# A minibinder against lumazine synthase

The starting design was a 65-residue helical minibinder that laid its second helix against a helix and the adjoining loop of bacterial 6,7-dimethyl-8-ribityllumazine synthase. All structures and binding changes described here were computed, and none was measured.

Target sequence: MSNVVKNAGKRKAGGGRSKRSLPPFQSQVLEWKGKTHGAGFRFGIIVSRFNQSITDPLLKGALRVLGEQGVGPEDIEVVKVPGAFEIPGAAKKLGLLGRFHALICLGAVIQGETPHFHYISTEVSRGIGQLSLELGLPVIFGVLTTDSMEQAIARSGNEINKGAEAALAAIETAHLYRTLK

Starting design: SEEFERTYEEYRRELEEALARLPAPEAEKEKFRRAFEMLAYIARTLGDDLSSALALIDEVRRLAA

Predicted starting complex, target first:
């Protein structure tokens, strides 16, 4: 059956807040998206020293993405804590300073390193999630909780890096929160 | 370290020399300066050398050629 009904008069709405790249995706639904540039935002990073062979590459990946997106050193603060269990408390301290647009939590908890693996993984994850809700502030979960060291290495490399992913999420979510106010 | 900071200052001068030869708007040159400072910050923070910052200088030199 040849369909002779054509949709004429499509509404072209330039509704996006994106500043650049492609001109307009036409949408009949209001859509809020975060932007990718990081200039104009301040970030706090909390990184655990435990498993430093993993967390240093996570930190490097995060800092590289922040820099690539236009964030300068003057807008980044890094706090190092002994282990992943200390991350939520330090994140709360930073969040209460009121000068950050997002926080990035970096750590590694690898099964088999301690009989407390499940407890630590659960409490860190819960603490970060609860803190983000309490503060109304993006607190990005970039803590690896893996079954093995090999999995942690695979997620902290040059091409696949959970810290880099967390930094990009922090930028996007910071923009989104600013827009949704 | 004092060695790190001496190398940093040397490379910062080399970057400015390379940028002086680059036929680009000042705004584009400022992007290279910001990238250099971030690479140096990362190296300082992680205790790495400045090889990534040097690679950026070499990229500017290649673009200016």
């Amino acid at each position: 059956m040849s369909n002779v009904v054509k949709n004429a008069g499509k509404r072209k709405a330039g509704g996006g807040r994106s500043k650049r790249s492609l001109p307009p995706f036409q949408s009949q639904v209001l859509e809020w998206k975060g932007k990718t540039h990081g200039a104009g935002f301040r970030f706090g990073i909390i990184v655990s020293r435990f498993n430093q062979s993993i967390t240093d590459p996570l930190l490097k990946g995060a800092l590289r993405v922040l820099g690539e997106q236009g964030v300068g050193p003057e807008d980044i603060e890094v706090v190092k804590v002994p282990g992943a269990f200390e991350i939520p408390g330090a994140a709360k301290k930073l969040g209460l300073l009121g000068r950050f647009h997002a926080l990035i939590c970096l750590g590694a908890v690898i099964q088999g390193e301690t009989p407390h693996f499940h407890y630590i993984s659960t409490e860190v994850s819960r603490g970060i999630g609860q803190l983000s809700l309490e503060l109304g502030l993006p607190v990005i979960f970039g803590v690896l909780t893996t079954d093995s060291m090999e999995q942690a290495i695979a997620r902290s490399g040059n091409e696949i890096n959970k810290g880099a992913e967390a930094a990009l999420a922090a930028i996007e979510t910071a923009h989104l929160y600013r827009t949704l106010k | 370290s004092e060695e790190f900071e001496r190398t940093y200052e040397e490379y910062r001068r080399e970057l400015e020399e390379a940028l002086a030869r680059l036929p680009a708007p000042e705004a584009e040159k400022e992007k290279f300066r910001r990238a250099f400072e971030m690479l140096a910050y990362i190296a300082r923070t992680l205790g790495d050398d400045l090889s990534s910052a040097l690679a950026l200088i070499d990229e500017v030199r290649r673009l200016a050629a």

On binder helix 2, M38 sat against target L63, G67, P73 and I76. Binder Y41, I42 and T45 gathered around target L63, with Y41 also reaching target P73 and I42 target R64. Binder L46 covered target D56, L59 and K60, and in the following loop, binder D48 formed a salt bridge with target K60.

Every edit was made to the binder, each time on the best design so far, called the working design.

## The contact face of helix 2

Design 1 combined M38S and L46E, replacing the methionine on target L63, G67, P73 and I76 and the leucine on target D56, L59 and K60. Predicted affinity decreased sharply, and the start remained the working design. No reliable pose emerged. Serine offers little nonpolar surface, and glutamate may have been repelled by target D56, but their effects could not be separated.

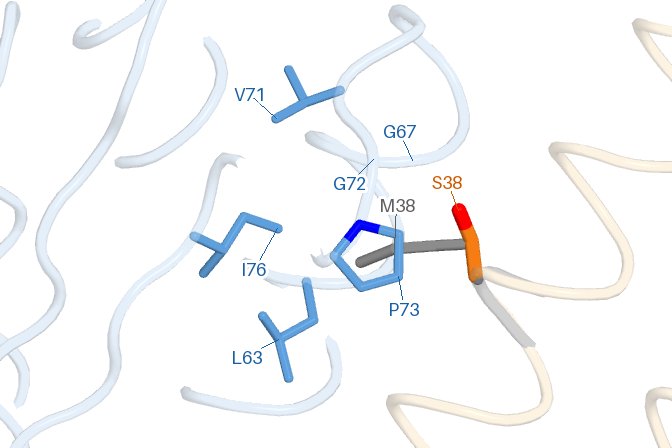
M38S, laid onto the earlier pose near target L63, G67, P73 and I76, with the old side chain gray, the new one orange and target residues blue. Dashes in these pictures mark polar contacts in a single prediction; some don't hold up in repeat predictions, and the text doesn't count them.

Design 2 paired K31R, at a site without lasting target contact, with L46F, at the leucine on target D56, L59 and K60. It was predicted to bind better and became the working design. F46 kept the same partners, while R31 stayed unengaged. Binder R34 gained packing against target G72 and a salt bridge to target D75, and binder E37 met target P73. The broader ring may have covered its patch more fully, although neither edit was tested alone.

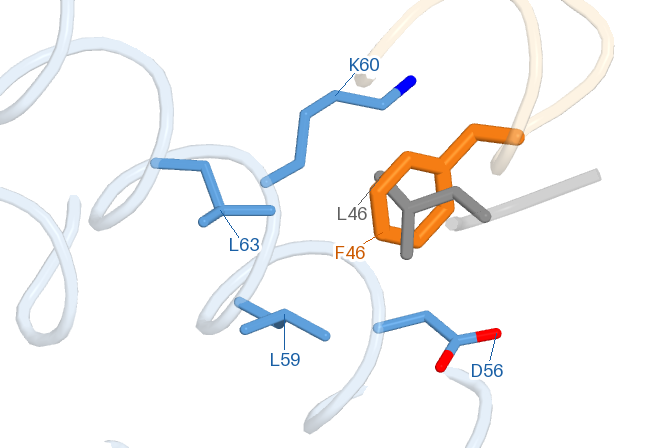
L46F beside target D56, L59, K60 and L63.

Design 3 carried R31S and I42V. The arginine had no stable partner, whereas the isoleucine lay against target K60, L63 and R64. The pair was predicted to weaken binding and was dropped. S31 only grazed target H37, A39 and G70, and V42 retained just target L63, suggesting that valine was too short to reach the flanking side chains.

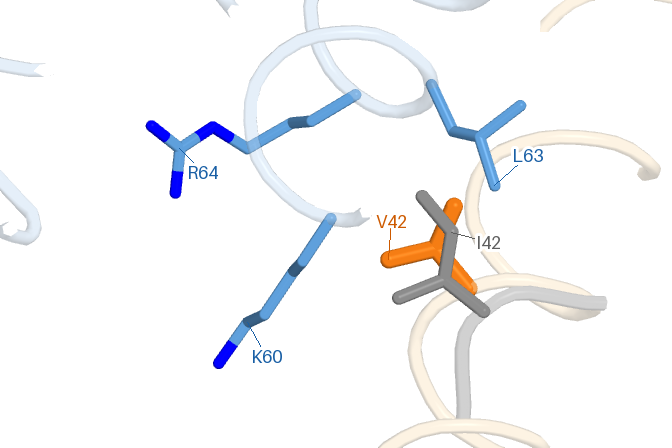
I42V with target K60, L63 and R64.

Design 4 introduced R34F and M38L. The arginine had rested on target G70 and G72 and formed salt bridges with target E74 and D75, while the methionine touched target L63, G67, G72, P73 and I76. This was expected to be a much weaker binder and was set aside. It could not be placed with confidence. Phenylalanine cannot form salt bridges, and branched leucine may have fitted less well than flexible methionine.

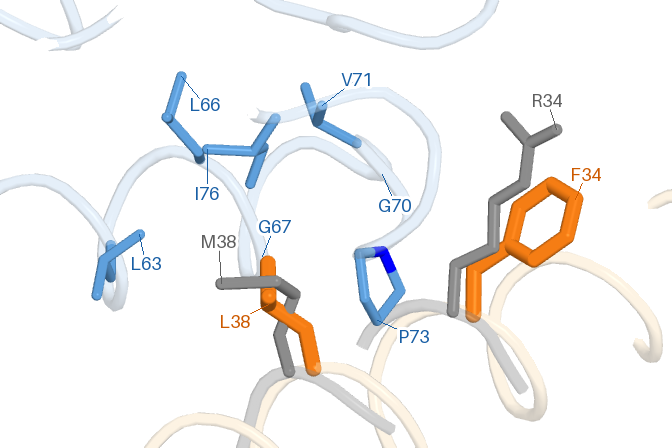
R34F and M38L near target L63, G67, G70, P73 and I76.

## The binder loop and the edges of the patch

In design 5, D48A replaced the aspartate paired with target K60. Predicted affinity fell steeply, so D48 stayed. Although there was no dependable pose to inspect, this edit stood alone, pointing to an important role for the salt bridge or for aspartate in shaping the loop.

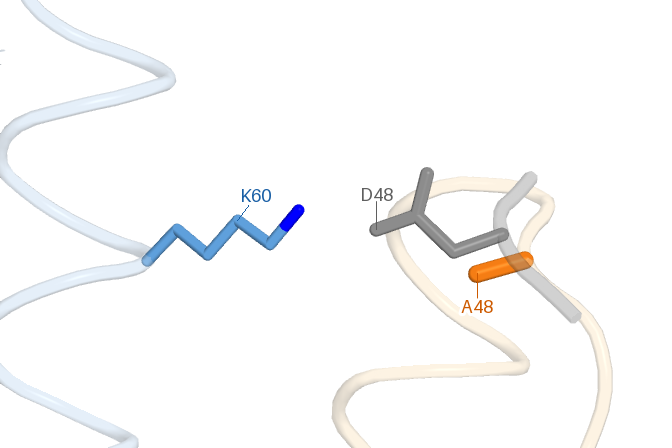
D48A and target K60.

Design 6 joined A35T, at an alanine that brushed target G67, with F46H, at the ring covering target D56, L59 and K60. It was predicted to bind far worse and was discarded. Its placement was uncertain. Histidine is more polar than phenylalanine, and β-branched threonine suits helices poorly, so either could have contributed.

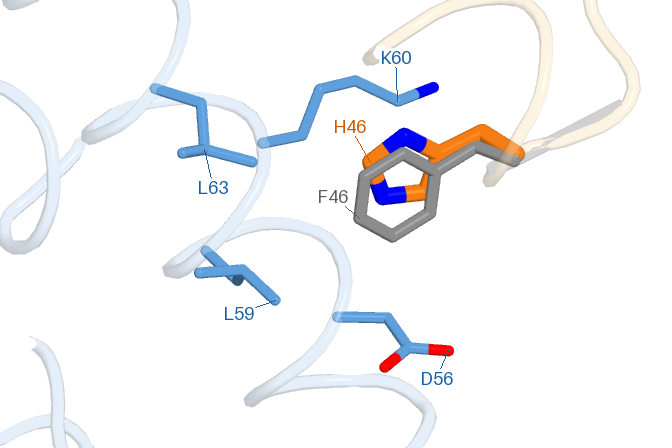
F46H, laid onto the earlier pose beside target D56, L59, K60 and L63.

Design 7 combined E26P and A35Q. The glutamate had no persistent contact, and the alanine only skimmed target G67. Predicted affinity increased greatly, and both edits entered the working design. Q35 packed against target G67 and E68, while P26 stayed off the interface. Binder R34 lost its bridge to target D75, and binder I42 its contact with target K60. Glutamine plausibly spanned a gap that alanine left open, though proline might also have helped by stiffening the start of the helix.

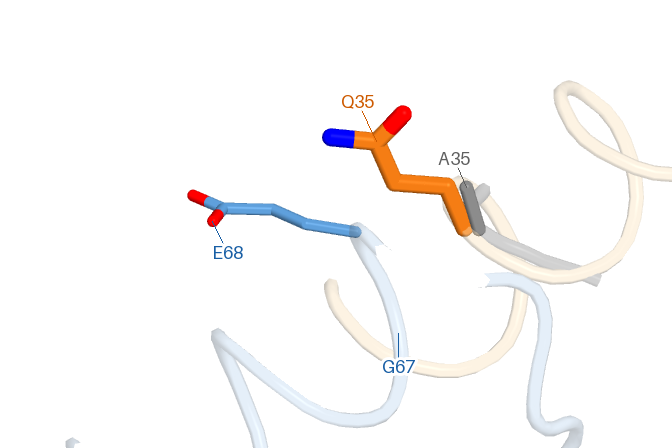
A35Q with target G67 and E68.

Design 8 made Q35A and D48E, changing the glutamine on target G67 and E68 and the aspartate bridged to target K60. The edits were predicted to impair binding and were not kept. A35 again scarcely reached target G67, E48 preserved the bridge, and binder I42 regained target K60. With P26 still present, the result was consistent with a contribution from Q35, but the longer acid could also have carried a cost.

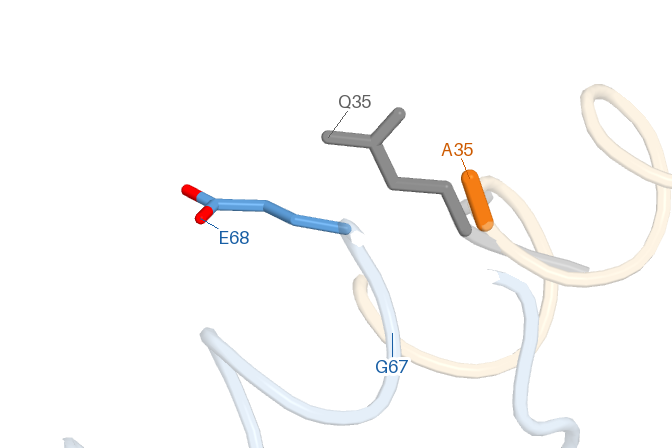
Q35A with target G67 and E68.

## Helix 2 along the target helix and loop

Design 9 contained R31P and M38D. In the working design, R31 now leaned on target G70, and M38 contacted target L63, G67, G72, P73 and I76. A large decrease in predicted affinity ruled the pair out. No trustworthy pose was obtained. A proline within the helix could have distorted it, and aspartate would have brought a charge into largely nonpolar surroundings.

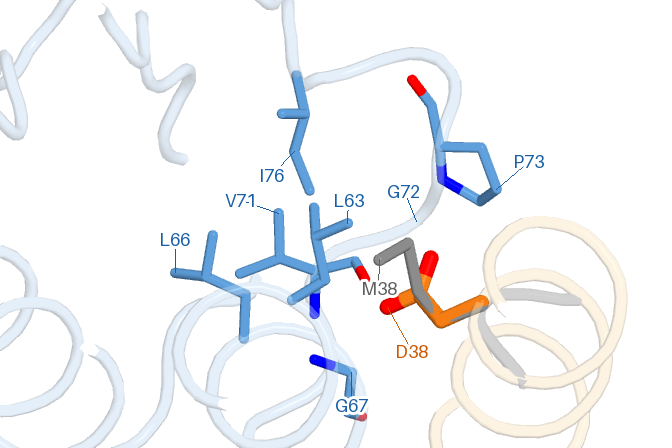
M38D, laid onto the earlier pose near target L63, G67, G72, P73 and I76.

Design 10 brought together Q35N, at the glutamine on target G67 and E68, and E37I, at the glutamate on target P73. It was expected to be a weaker binder, and the working design stood. Both new residues kept those partners, and N35 added a hydrogen bond to the backbone of target E68. However, binder R34 no longer packed against target G70, nor binder M38 against target G72. Those losses may have outweighed the new bond.

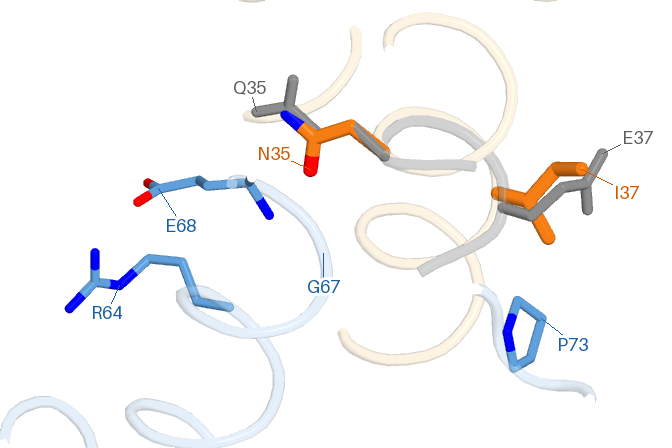
Q35N and E37I near target R64, G67, E68 and P73.

Design 11 made I42V alone, where isoleucine touched target L63 and R64. Predicted affinity decreased, and I42 was retained. Valine held target L63 but lost R64, while binder R34 recovered its bridge to target D75. The likely cause was shorter reach, which may also have played a part in design 3.

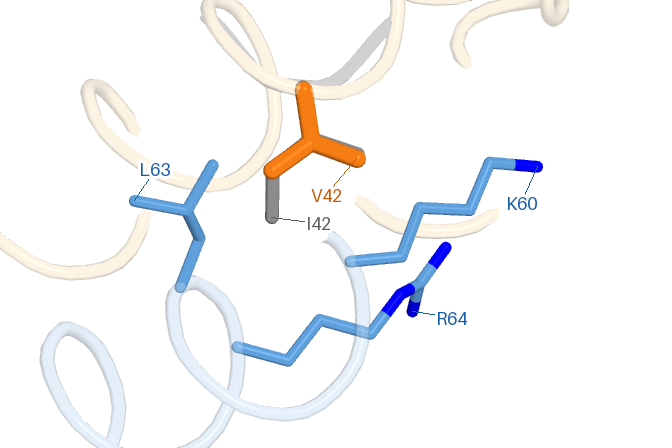
I42V beside target K60, L63 and R64.

## Helix 3 and the neighbouring interface

Design 12 introduced S52E at a helix 3 serine with no regular target contact. The edit was predicted to strengthen binding and joined the working design. E52 formed a salt bridge with target R64. As the only edit, it earned the credit, probably because it supplied both the length and the charge to engage that arginine.

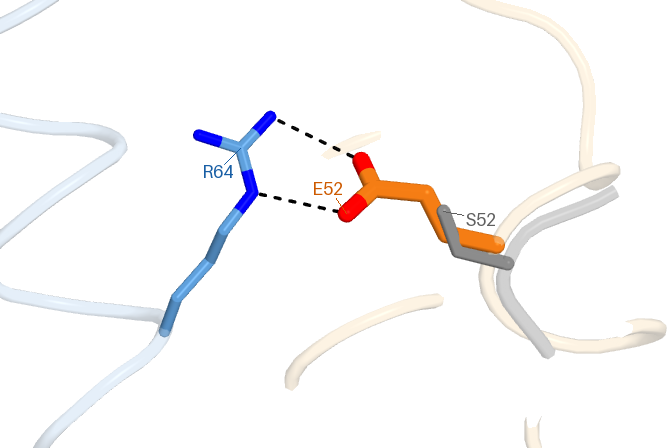
S52E and target R64.

Design 13 combined I42D and E52Q. The isoleucine had lain across target K60, L63 and R64, and the glutamate had paired with that same R64. The variant was predicted to bind much worse and was dropped. It adopted a different pose, with D42 hydrogen-bonded to target H101 and Q52 just touching target K181. Losing a hydrophobic contact and a charge pair together probably made the original site less favorable.

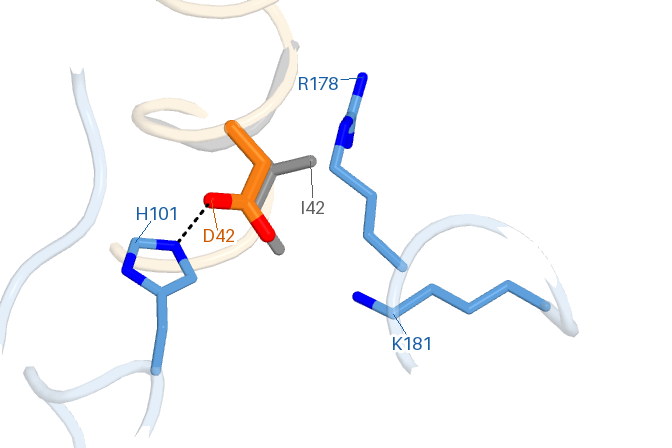
I42D, with the old binder laid onto the new pose near target H101, R178 and K181.

Design 14 carried L39A, at a leucine lacking steady contact with the target, and F46W, at the ring on target D56, L59 and K60. Predicted affinity decreased, leaving the working design unchanged. W46 touched target L59, K60 and L63 but no longer D56, and binder R34 lost a hydrogen bond to the backbone of target G70. Tryptophan may have been too bulky, or alanine may have loosened the binder's own packing.

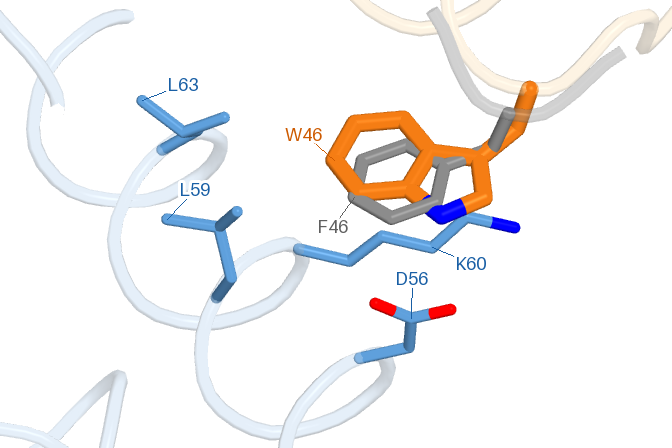
F46W beside target D56, L59, K60 and L63.

In design 15, Q35R and E52D replaced the glutamine on target G67 and E68 and the glutamate bridged to target R64. Together they were predicted to weaken binding, and neither was kept. D52 maintained the bridge, but R35 touched only target E68. Binder R31 lost a hydrogen bond to that residue's backbone, and binder R34 gave up packing on target G70 while gaining the bridge to target D75. The larger arginine may have unsettled this edge, though the shorter acid could share the cost.

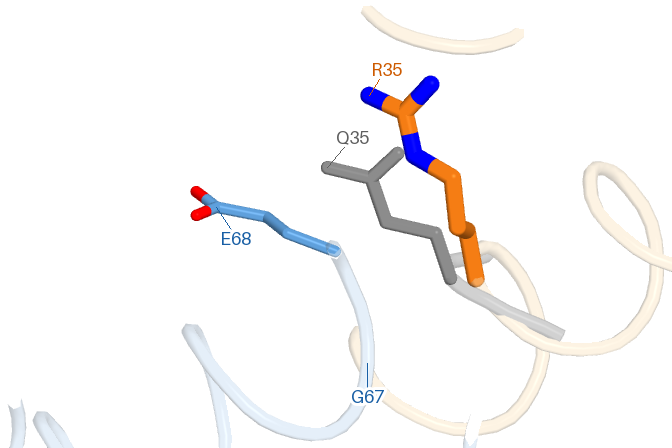
Q35R with target G67 and E68.

Design 16 made D48W at the aspartate that paired with target K60. It was expected to be a far weaker binder and was not adopted. Tryptophan lay against the lysine without a salt bridge, and binder R34 gained one with target D75. Read alongside D48A, this suggested that packing could not substitute for the acid.

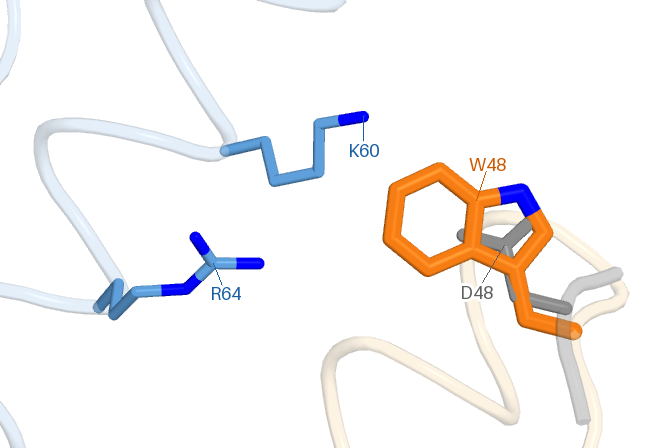
D48W near target K60 and R64.

## The whole interface

The best design overall was design 12, carrying E26P, K31R, A35Q, L46F and S52E. It was predicted to bind far better than the start, and its interface was modelled with confidence.

Final design: SEEFERTYEEYRRELEEALARLPAPPAEKERFRRQFEMLAYIARTFGDDLSEALALIDEVRRLAA

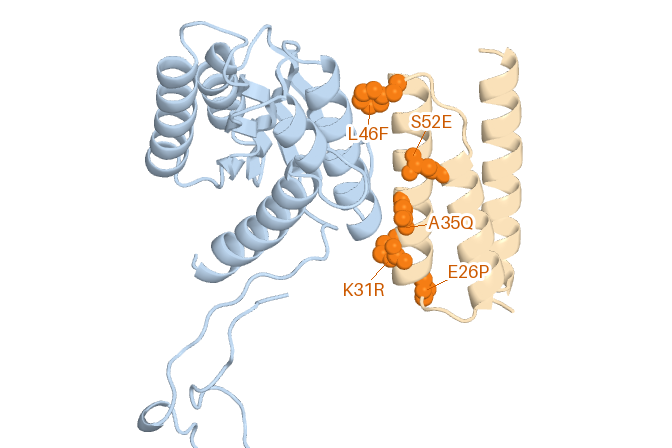
The final complex, with the target pale blue, the binder pale orange and side chains that differ from the start as orange spheres.

The predictions favored a hydrophobic strip on the binder: flexible M38 between target L63 and P73, Y41 and I42 around target L63, and F46 over target D56, L59 and K60. Beside it they favored two acids, binder D48 facing target K60 and binder E52 facing target R64. At the other edge, binder Q35 covered target G67 and E68, while binder R31 and R34 hydrogen-bonded to the target backbone at E68 and G70, respectively.

Single edits argued most directly for keeping acids at binder positions 48 and 52 and against shortening I42. Less certainly, because these edits came in pairs, the predictions disfavored acids in the hydrophobic strip, replacing M38 or R34, histidine or tryptophan at 46, the tested alternatives to glutamine at 35, and proline at 31.